A tyrosine on one strand of the target, Enhancer of rudimentary homolog from Cyanidiaceae, offers its backbone, ring and hydroxyl to a 93-residue minibinder. Every structure and binding effect we discuss is computed, and none is measured.

Target sequence: MTHTVLLLQTGASKNTRTYFDYESTPEMVEGVCRLYEQGVRLAQPGQTHIEYDVADLYRFVDQLPDCGVLTYDTEARMYRPHNKQWLKEQCYRHLKAKAK

Starting binder: PLRPIEEELEEDEDGRPYVKIPEPSIAIVYFGDNVPAAFPRDAADASFSLESDGETLDGRKFEEDGDVYVKLNYPLDEKLDVDIDVVELPEEQ

Modelled complex:
Amino acid sequence: MTHTVLLLQTGASKNTRTYFDYESTPEMVEGVCRLYEQGVRLAQPGQTHIEYDVADLYRFVDQLPDCGVLTYDTEARMYRPHNKQWLKEQCYRHLKAKAK
Amino acid sequence: PLRPIEEELEEDEDGRPYVKIPEPSIAIVYFGDNVPAAFPRDAADASFSLESDGETLDGRKFEEDGDVYVKLNYPLDEKLDVDIDVVELPEEQ
């Protein structure tokens, strides 16, 4: 279990930064999926099923003005920072594991 | 989502920016387009140095009299792209 913090900037201003925490990195990726799905539902009200693939998530992440991830290292008692490319890889791994 | 604890940095008498890290929270230091540095309250005291576009941001995380801080070594130059967020973490129970 690796406590994971998602850092999102949704607008051009730094005051649009938002932080989410999760008990694990897989749960963080599920959180990203839910954020993407929420945006789609707001754009298409009444839709009950949303189908998408990893390319849709990559596009969602790439459109954010800024984002990052912090993962807690219990031995060092420090959060390790990760960039957007790392986040995309976690999304890929998570969706790939679910497709099996 | 996590709750931010104050958006503005304080300054000492020499103009050096600092923030207090209350329990339970994490200080997140942004410099340029780098990934941020992150300091939870219980991290070991340390100096840090971030580099962006040939500029350097130096600071330290430390404990003093039971309070924990992140402090930059120099006053902020307006041309430096620096930001420090303090964000409340959920309590473990």

That tyrosine is target Y19. Binder L2 pairs with its backbone, while binder I28, Y30, D85 and V87 gather around it. Binder aspartates meet target K14 and R17, and binder residues 35 to 43 lie across target L70 and M78 to N83. Each step edits the best design so far, initially the starting binder.

Problem: Binder P1, at the tip of the opening loop, rests on target F20. What's the likely effect of P1R?

Solution: Likely no real change in predicted binding, so proline stays. Arginine keeps target F20 and adds T18, a contact that seems to be worth little.

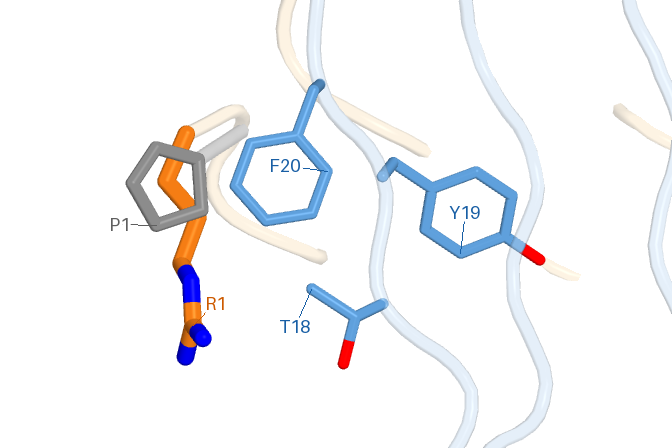
P1R beside target T18, Y19 and F20, with the old side chain gray, the new one orange and target residues blue. Here and below, any dashes link polar atoms that lie close in one sampled model; the text counts only contacts that most of the models share.

Problem: On the binder's strands, A38 sits against target L70 and D83 forms a salt bridge with target R17. Can anyone tell me whether A38V+D83Q improves affinity?

Solution: No, predicted affinity drops sharply. The complex cannot be modelled reliably, so there are no new contacts to read. Added bulk, lost charge or both could be responsible.

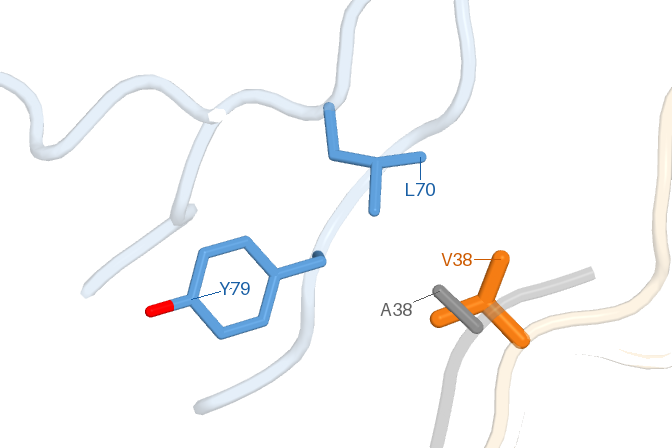
A38V with target L70 and Y79.

Problem: Binder P1 touches target F20, and binder D83 pairs with target R17. Can P1Y+D83Y out-bind the best design so far?

Solution: No, it is predicted to fall short. Y1 meets target T18 and F20, and Y83 leans on target K14. Target R17 loses its salt bridges to both binder positions 83 and 85, a plausible cause, though neither edit is tested alone.

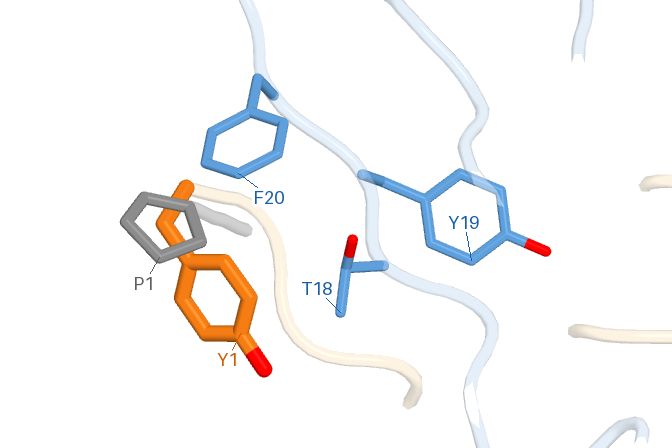
P1Y with target T18, Y19 and F20.

Problem: Binder A38 contacts target L70, and binder loop residue D81 makes a salt bridge with target K14. So if I introduce A38V+D81E, does binding go down?

Solution: Yes, predicted binding drops. V38 reaches target L70 and Y79, but E81 only grazes K14. The longer acid may misplace its charge, or valine may crowd the interface.

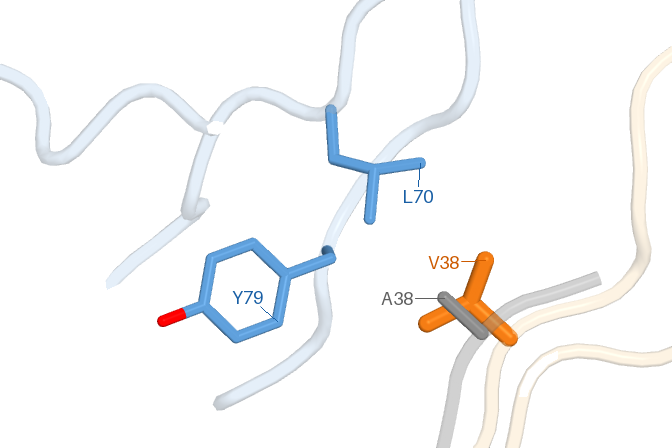
A38V near target L70 and Y79.

Problem: Binder loop residue D42 skims target Y72 and R77, while binder strand residue V87 lies against target Y19. What does D42V+V87M do to the strength of the complex?

Solution: It weakens the modelled complex. V42 settles against target R77 and M87 stays on Y19. Binder V35 gains target H82, while binder A43 loses target M78. These mixed changes single out neither edit.

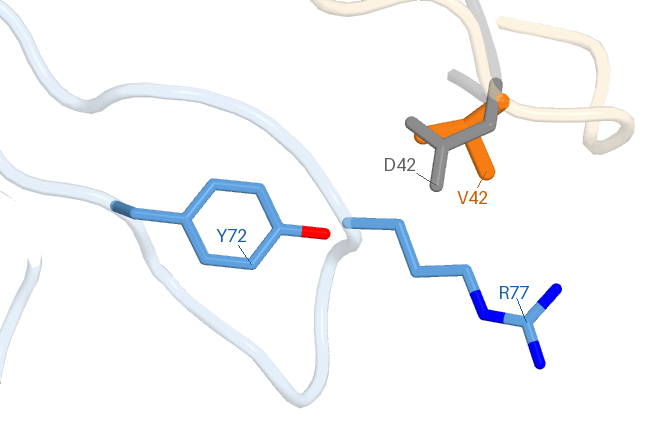
D42V with target Y72 and R77.

Problem: Binder P40, in a loop just past a strand, nestles against target M78 and Y79. What's the likely effect of P40N?

Solution: A large gain in predicted binding, and P40N is carried forward. Asparagine keeps target Y79 and hydrogen-bonds to the backbone of R77, while binder V35 picks up target H82. Proline has no hydrogen-bond donor, so the amide probably satisfies a backbone group that proline cannot.

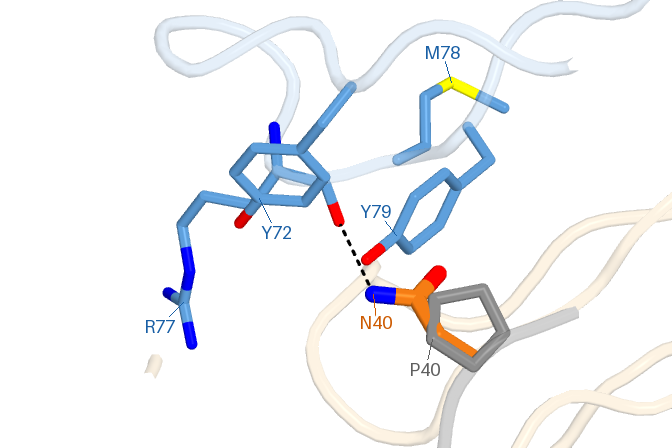
P40N among target Y72, R77, M78 and Y79.

Problem: Neither binder D33, in a loop, nor A46, on a strand, has a lasting contact with the target. Could you tell me whether D33E+A46R improves affinity?

Solution: Yes, predicted affinity improves, and both edits join P40N. E33 still has no regular partner, and R46 merely brushes target M78. The contacts don't explain the gain, and neither edit can claim it alone.

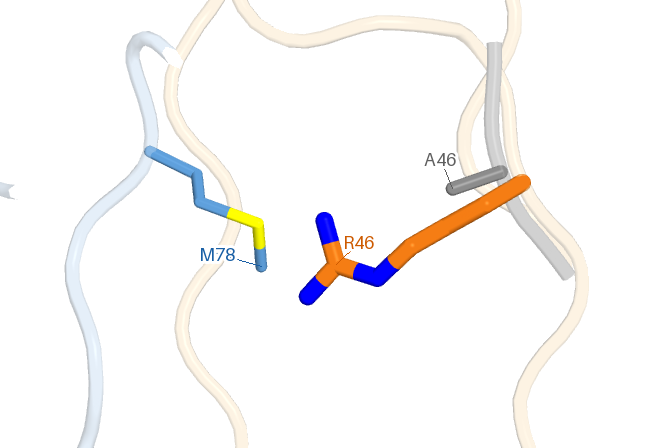
A46R with target M78.

Problem: Binder strand residue Y30 lies along target R17 and hydrogen-bonds to target Y19. Can Y30W out-bind the best design so far?

Solution: No, its computed binding falls short. Tryptophan keeps both interactions and spreads over target L7, Y19 and D66, and binder P36 also closes on L7. More contact doesn't account for a loss; perhaps the bigger ring fits this partly charged site awkwardly.

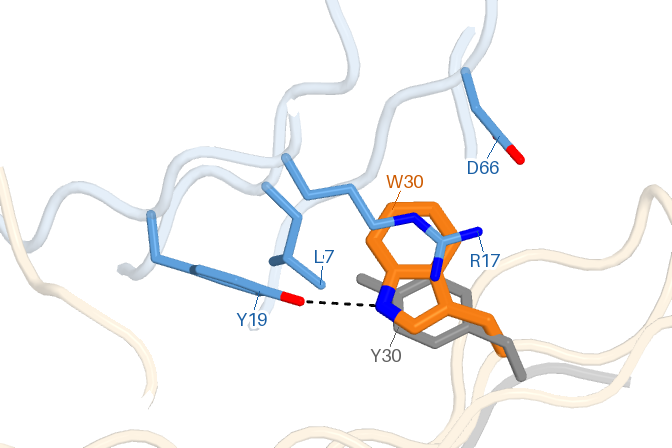
Y30W with target L7, R17, Y19 and D66.

Problem: Binder loop residue N34 has no regular partner on the target. So if I introduce N34G, does binding go down?

Solution: No, predicted binding holds steady, and the edit is not kept. Glycine has no partner either. Binder I28 gains target L70 as binder V35 loses target H82, shifts that may cancel or matter little.

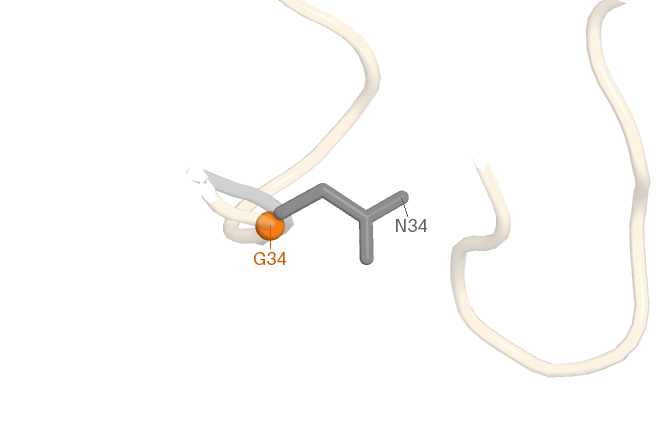
N34G, with no target residue close enough to draw.

Problem: Binder P1 now touches target T18 and F20, and binder loop residue A43 tucks against target M78. What does P1R+A43N do to the strength of the complex?

Solution: It is predicted to weaken it greatly. R1 keeps only target F20 and N43 comes away from the target, although binder L2 gains target V5. Losing M78 may matter, but P1R's neutral result comes from the starting binder, so we cannot blame A43N alone.

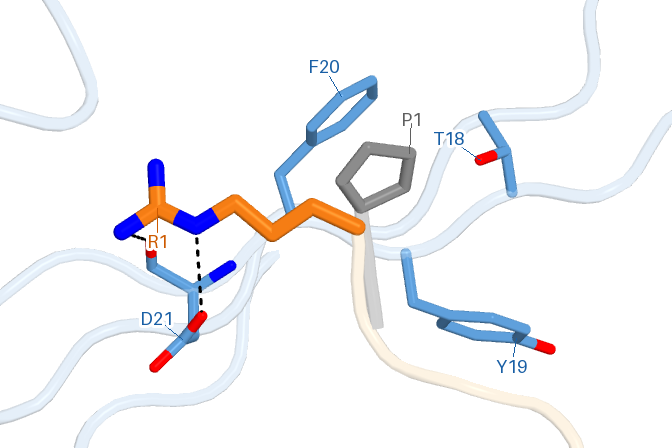
P1R with target T18, Y19, F20 and D21.

Problem: Binder Y30 engages target R17 and Y19, while binder loop residue P36 just reaches target L7 and P81. What's the likely effect of Y30W+P36F?

Solution: A loss in predicted binding. W30 spreads as before, and F36 covers target L7, G68, L70 and P81. Binder N34 gains a backbone hydrogen bond to target D66 and binder D83 meets target K14, but binder V35 loses target P81, H82 and N83. Phenylalanine seems to displace its neighbour, though Y30W alone also loses.

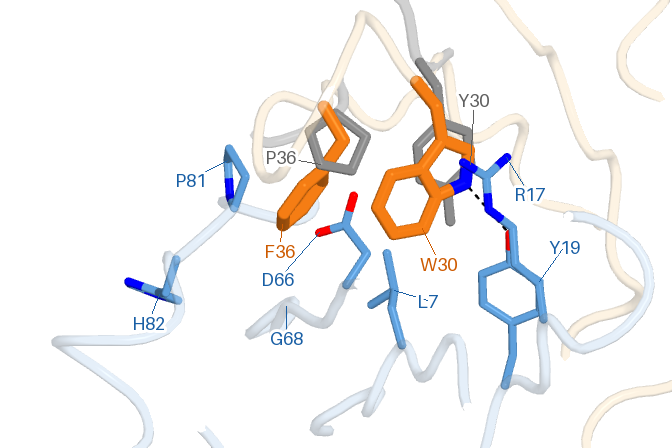
Y30W+P36F with target L7, R17, Y19, D66, G68, P81 and H82.

Problem: Binder loop residue I5 makes no lasting target contact, and binder Y30 meets target R17 and Y19. Would someone kindly tell me whether I5L+Y30W improves affinity?

Solution: No, predicted affinity drops. L5 stays uninvolved, W30 repeats its wider contacts, and binder P36 again meets target L7. The resemblance to Y30W alone suggests that leucine changes little.

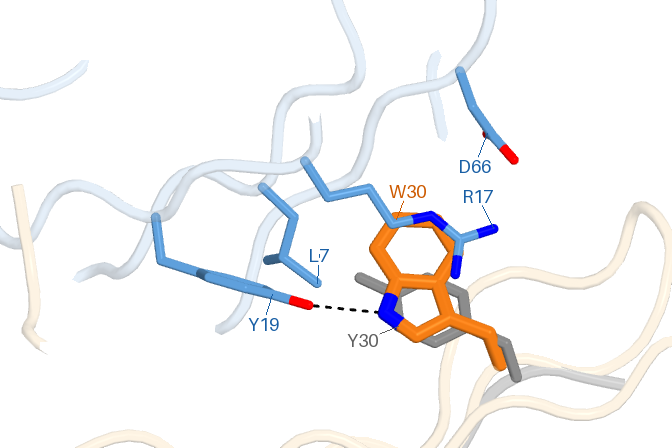
Y30W beside target L7, R17, Y19 and D66.

Problem: Take binder P1, on target T18 and F20, together with binder Y30, on target R17 and Y19. Can P1R+Y30W out-bind the best design so far?

Solution: No, it is predicted to fall far short. W30 sits as before, R1 loses target T18, and binder A43 loses target M78. Binder L2, P36 and D42 gain target V5, L7 and R77 respectively. The loss exceeds that of Y30W alone, suggesting that arginine carries a cost in this setting.

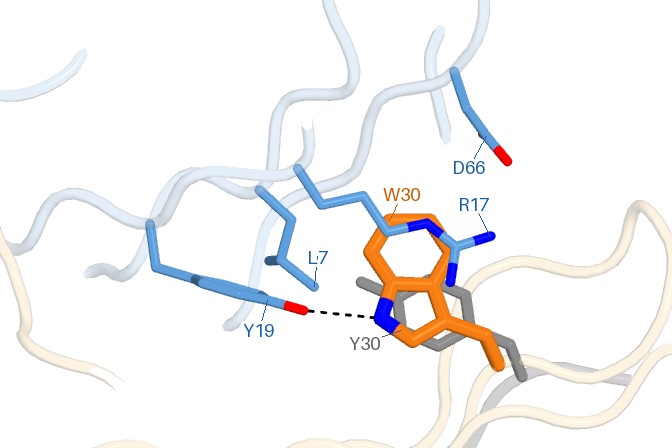
Y30W among target L7, R17, Y19 and D66.

Problem: Binder Y30 contacts target R17 and Y19, and binder A43 rests on target M78. So if I introduce Y30W+A43N, does binding go down?

Solution: Yes, predicted binding drops steeply. W30 and binder L2, P36 and D42 make the same contacts as in the previous step. N43 trades target M78 for hydrogen bonds to R77 and to the backbone of A76 and R77. Since Y30W alone costs less, alanine's small nonpolar contact probably suits this spot better than those bonds.

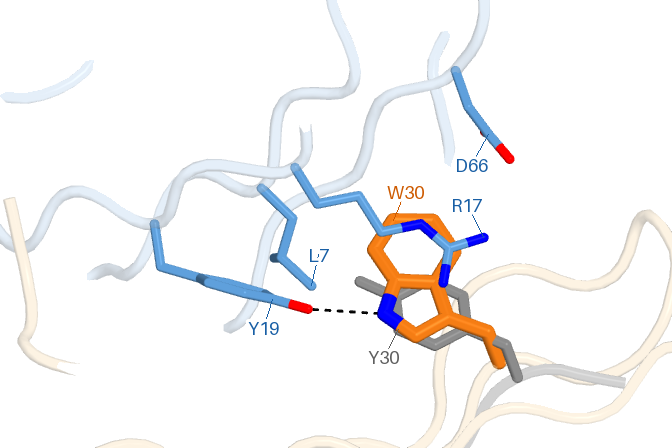
Y30W near target L7, R17, Y19 and D66.

Problem: Binder strand residue D67 has no persistent contact with the target. What does D67R do to the strength of the complex?

Solution: Nothing notable is predicted, so aspartate stays. Arginine finds no partner, though binder A43 gains a backbone-to-backbone hydrogen bond with target R77. The reversed charge is probably too remote to count.

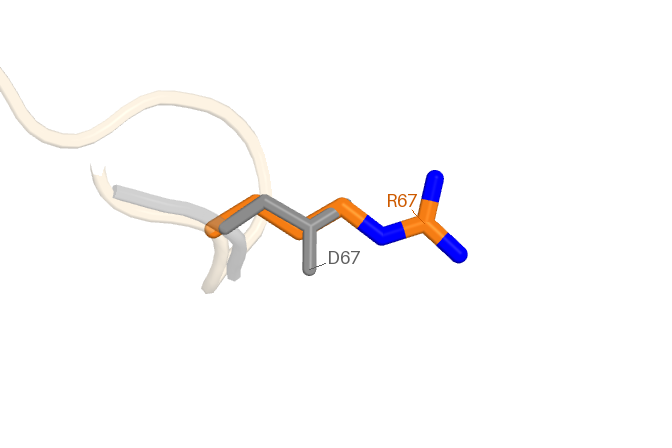
D67R, with no target residue near enough to show.

Problem: Binder A38 sets its methyl group against target L70. What's the likely effect of A38K?

Solution: A large loss in predicted binding. Lysine leaves target L70 and scarcely reaches P81. Binder N40 loses its bond to the target R77 backbone, and binder V35 loses target H82 and N83, though binder L2 and I28 gain target V5 and L70 respectively. A long, charged side chain probably pries this close, nonpolar patch apart. Both losing A38V pairs also fit a shortage of room.

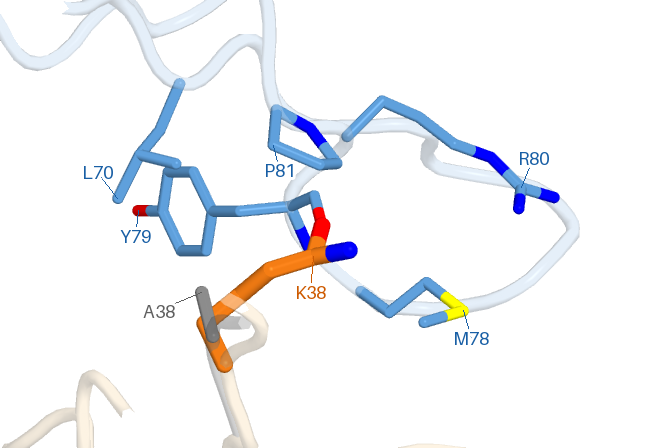
A38K with target L70, M78, Y79, R80 and P81.

Problem: Binder L89, in the tail loop, leans on target Y79. Can you tell me whether L89W improves affinity?

Solution: No, computed affinity drops a long way. Tryptophan meets target H3 instead, and binder P90 loses target D21. The ring may be too large for leucine's place, pulling the tail out of position.

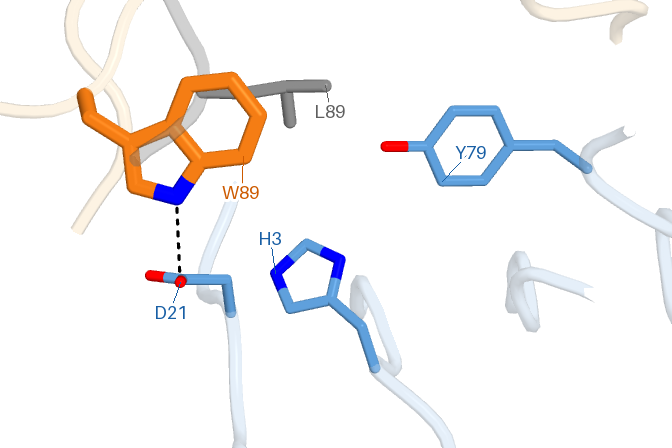
L89W with target H3, D21 and Y79.

Problem: Binder D42 only brushes target R77. Can D42Q out-bind the best design so far?

Solution: No, the prediction is a tie, and the edit is set aside. Glutamine touches target R77 just as lightly, which suggests that the acid contributes little here.

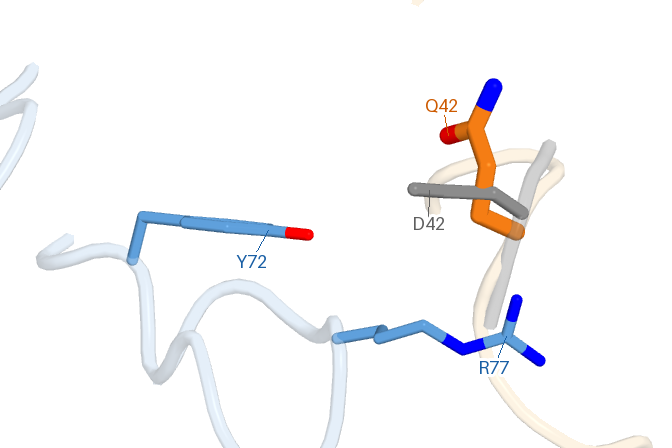
D42Q with target Y72 and R77.

Problem: Binder P1 lies on target T18 and F20, and binder P36 grazes target L7 and P81. So if I introduce P1R+P36F, does binding go down?

Solution: Yes, predicted binding drops. R1 keeps both contacts, and binder L2 gains target V5. F36 again covers target L7, G68, L70 and P81, with the same gains at binder N34 and D83. Binder V35 again loses target P81, H82 and N83. That repeated displacement points toward phenylalanine, though P36F is never tested alone.

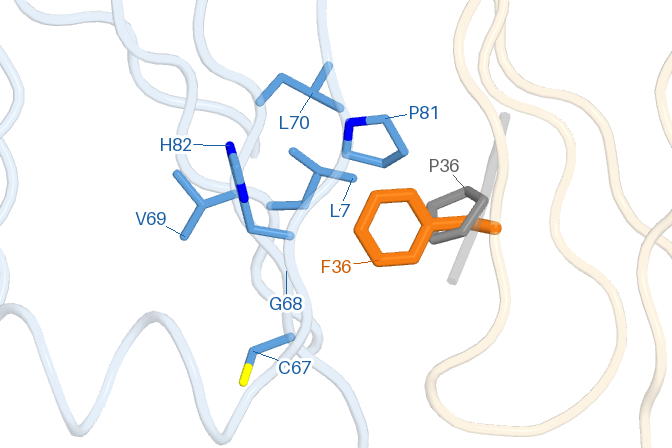
P36F with target L7, C67, G68, V69, L70, P81 and H82.

The best design overall carries D33E+P40N+A46R. It is predicted to bind far better than the starting binder, and its interface is modelled with confidence.

Final binder: PLRPIEEELEEDEDGRPYVKIPEPSIAIVYFGENVPAAFNRDAADRSFSLESDGETLDGRKFEEDGDVYVKLNYPLDEKLDVDIDVVELPEEQ

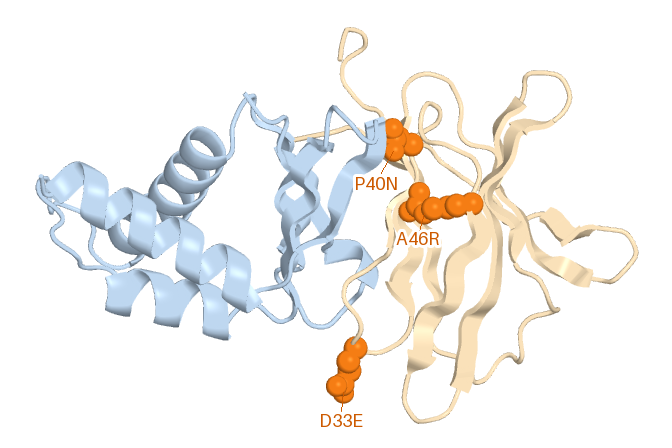
The final complex, with the target pale blue, the binder pale orange and side chains that differ from the start as orange spheres.

So what does this target want? The predictions favor a binder that surrounds target Y19, with backbone pairing from L2, nonpolar side chains at 28 and 87, and hydrogen bonds from Y30 and D85, although L2, I28 and D85 are never varied. They favor keeping binder aspartates at 81, 83 and 85, opposite target K14 and R17. The clearest gain comes from binder asparagine at 40, which bonds to the target R77 backbone while touching Y79. Binder E33 and R46 help as a pair, for reasons the contacts leave open.

Elsewhere the predictions favor modest nonpolar side chains: binder A38 on target L70, A43 on M78, L89 on Y79, and V35 on P81 to N83. They disfavor tryptophan at binder positions 30 and 89 and lysine at 38. From paired edits, they also caution against phenylalanine at 36, valine at 38, asparagine at 43 and removing the acid at 83, while arginine at 1 is neutral at best. On this surface, extra contacts alone are a poor guide to predicted binding, especially when they displace existing ones.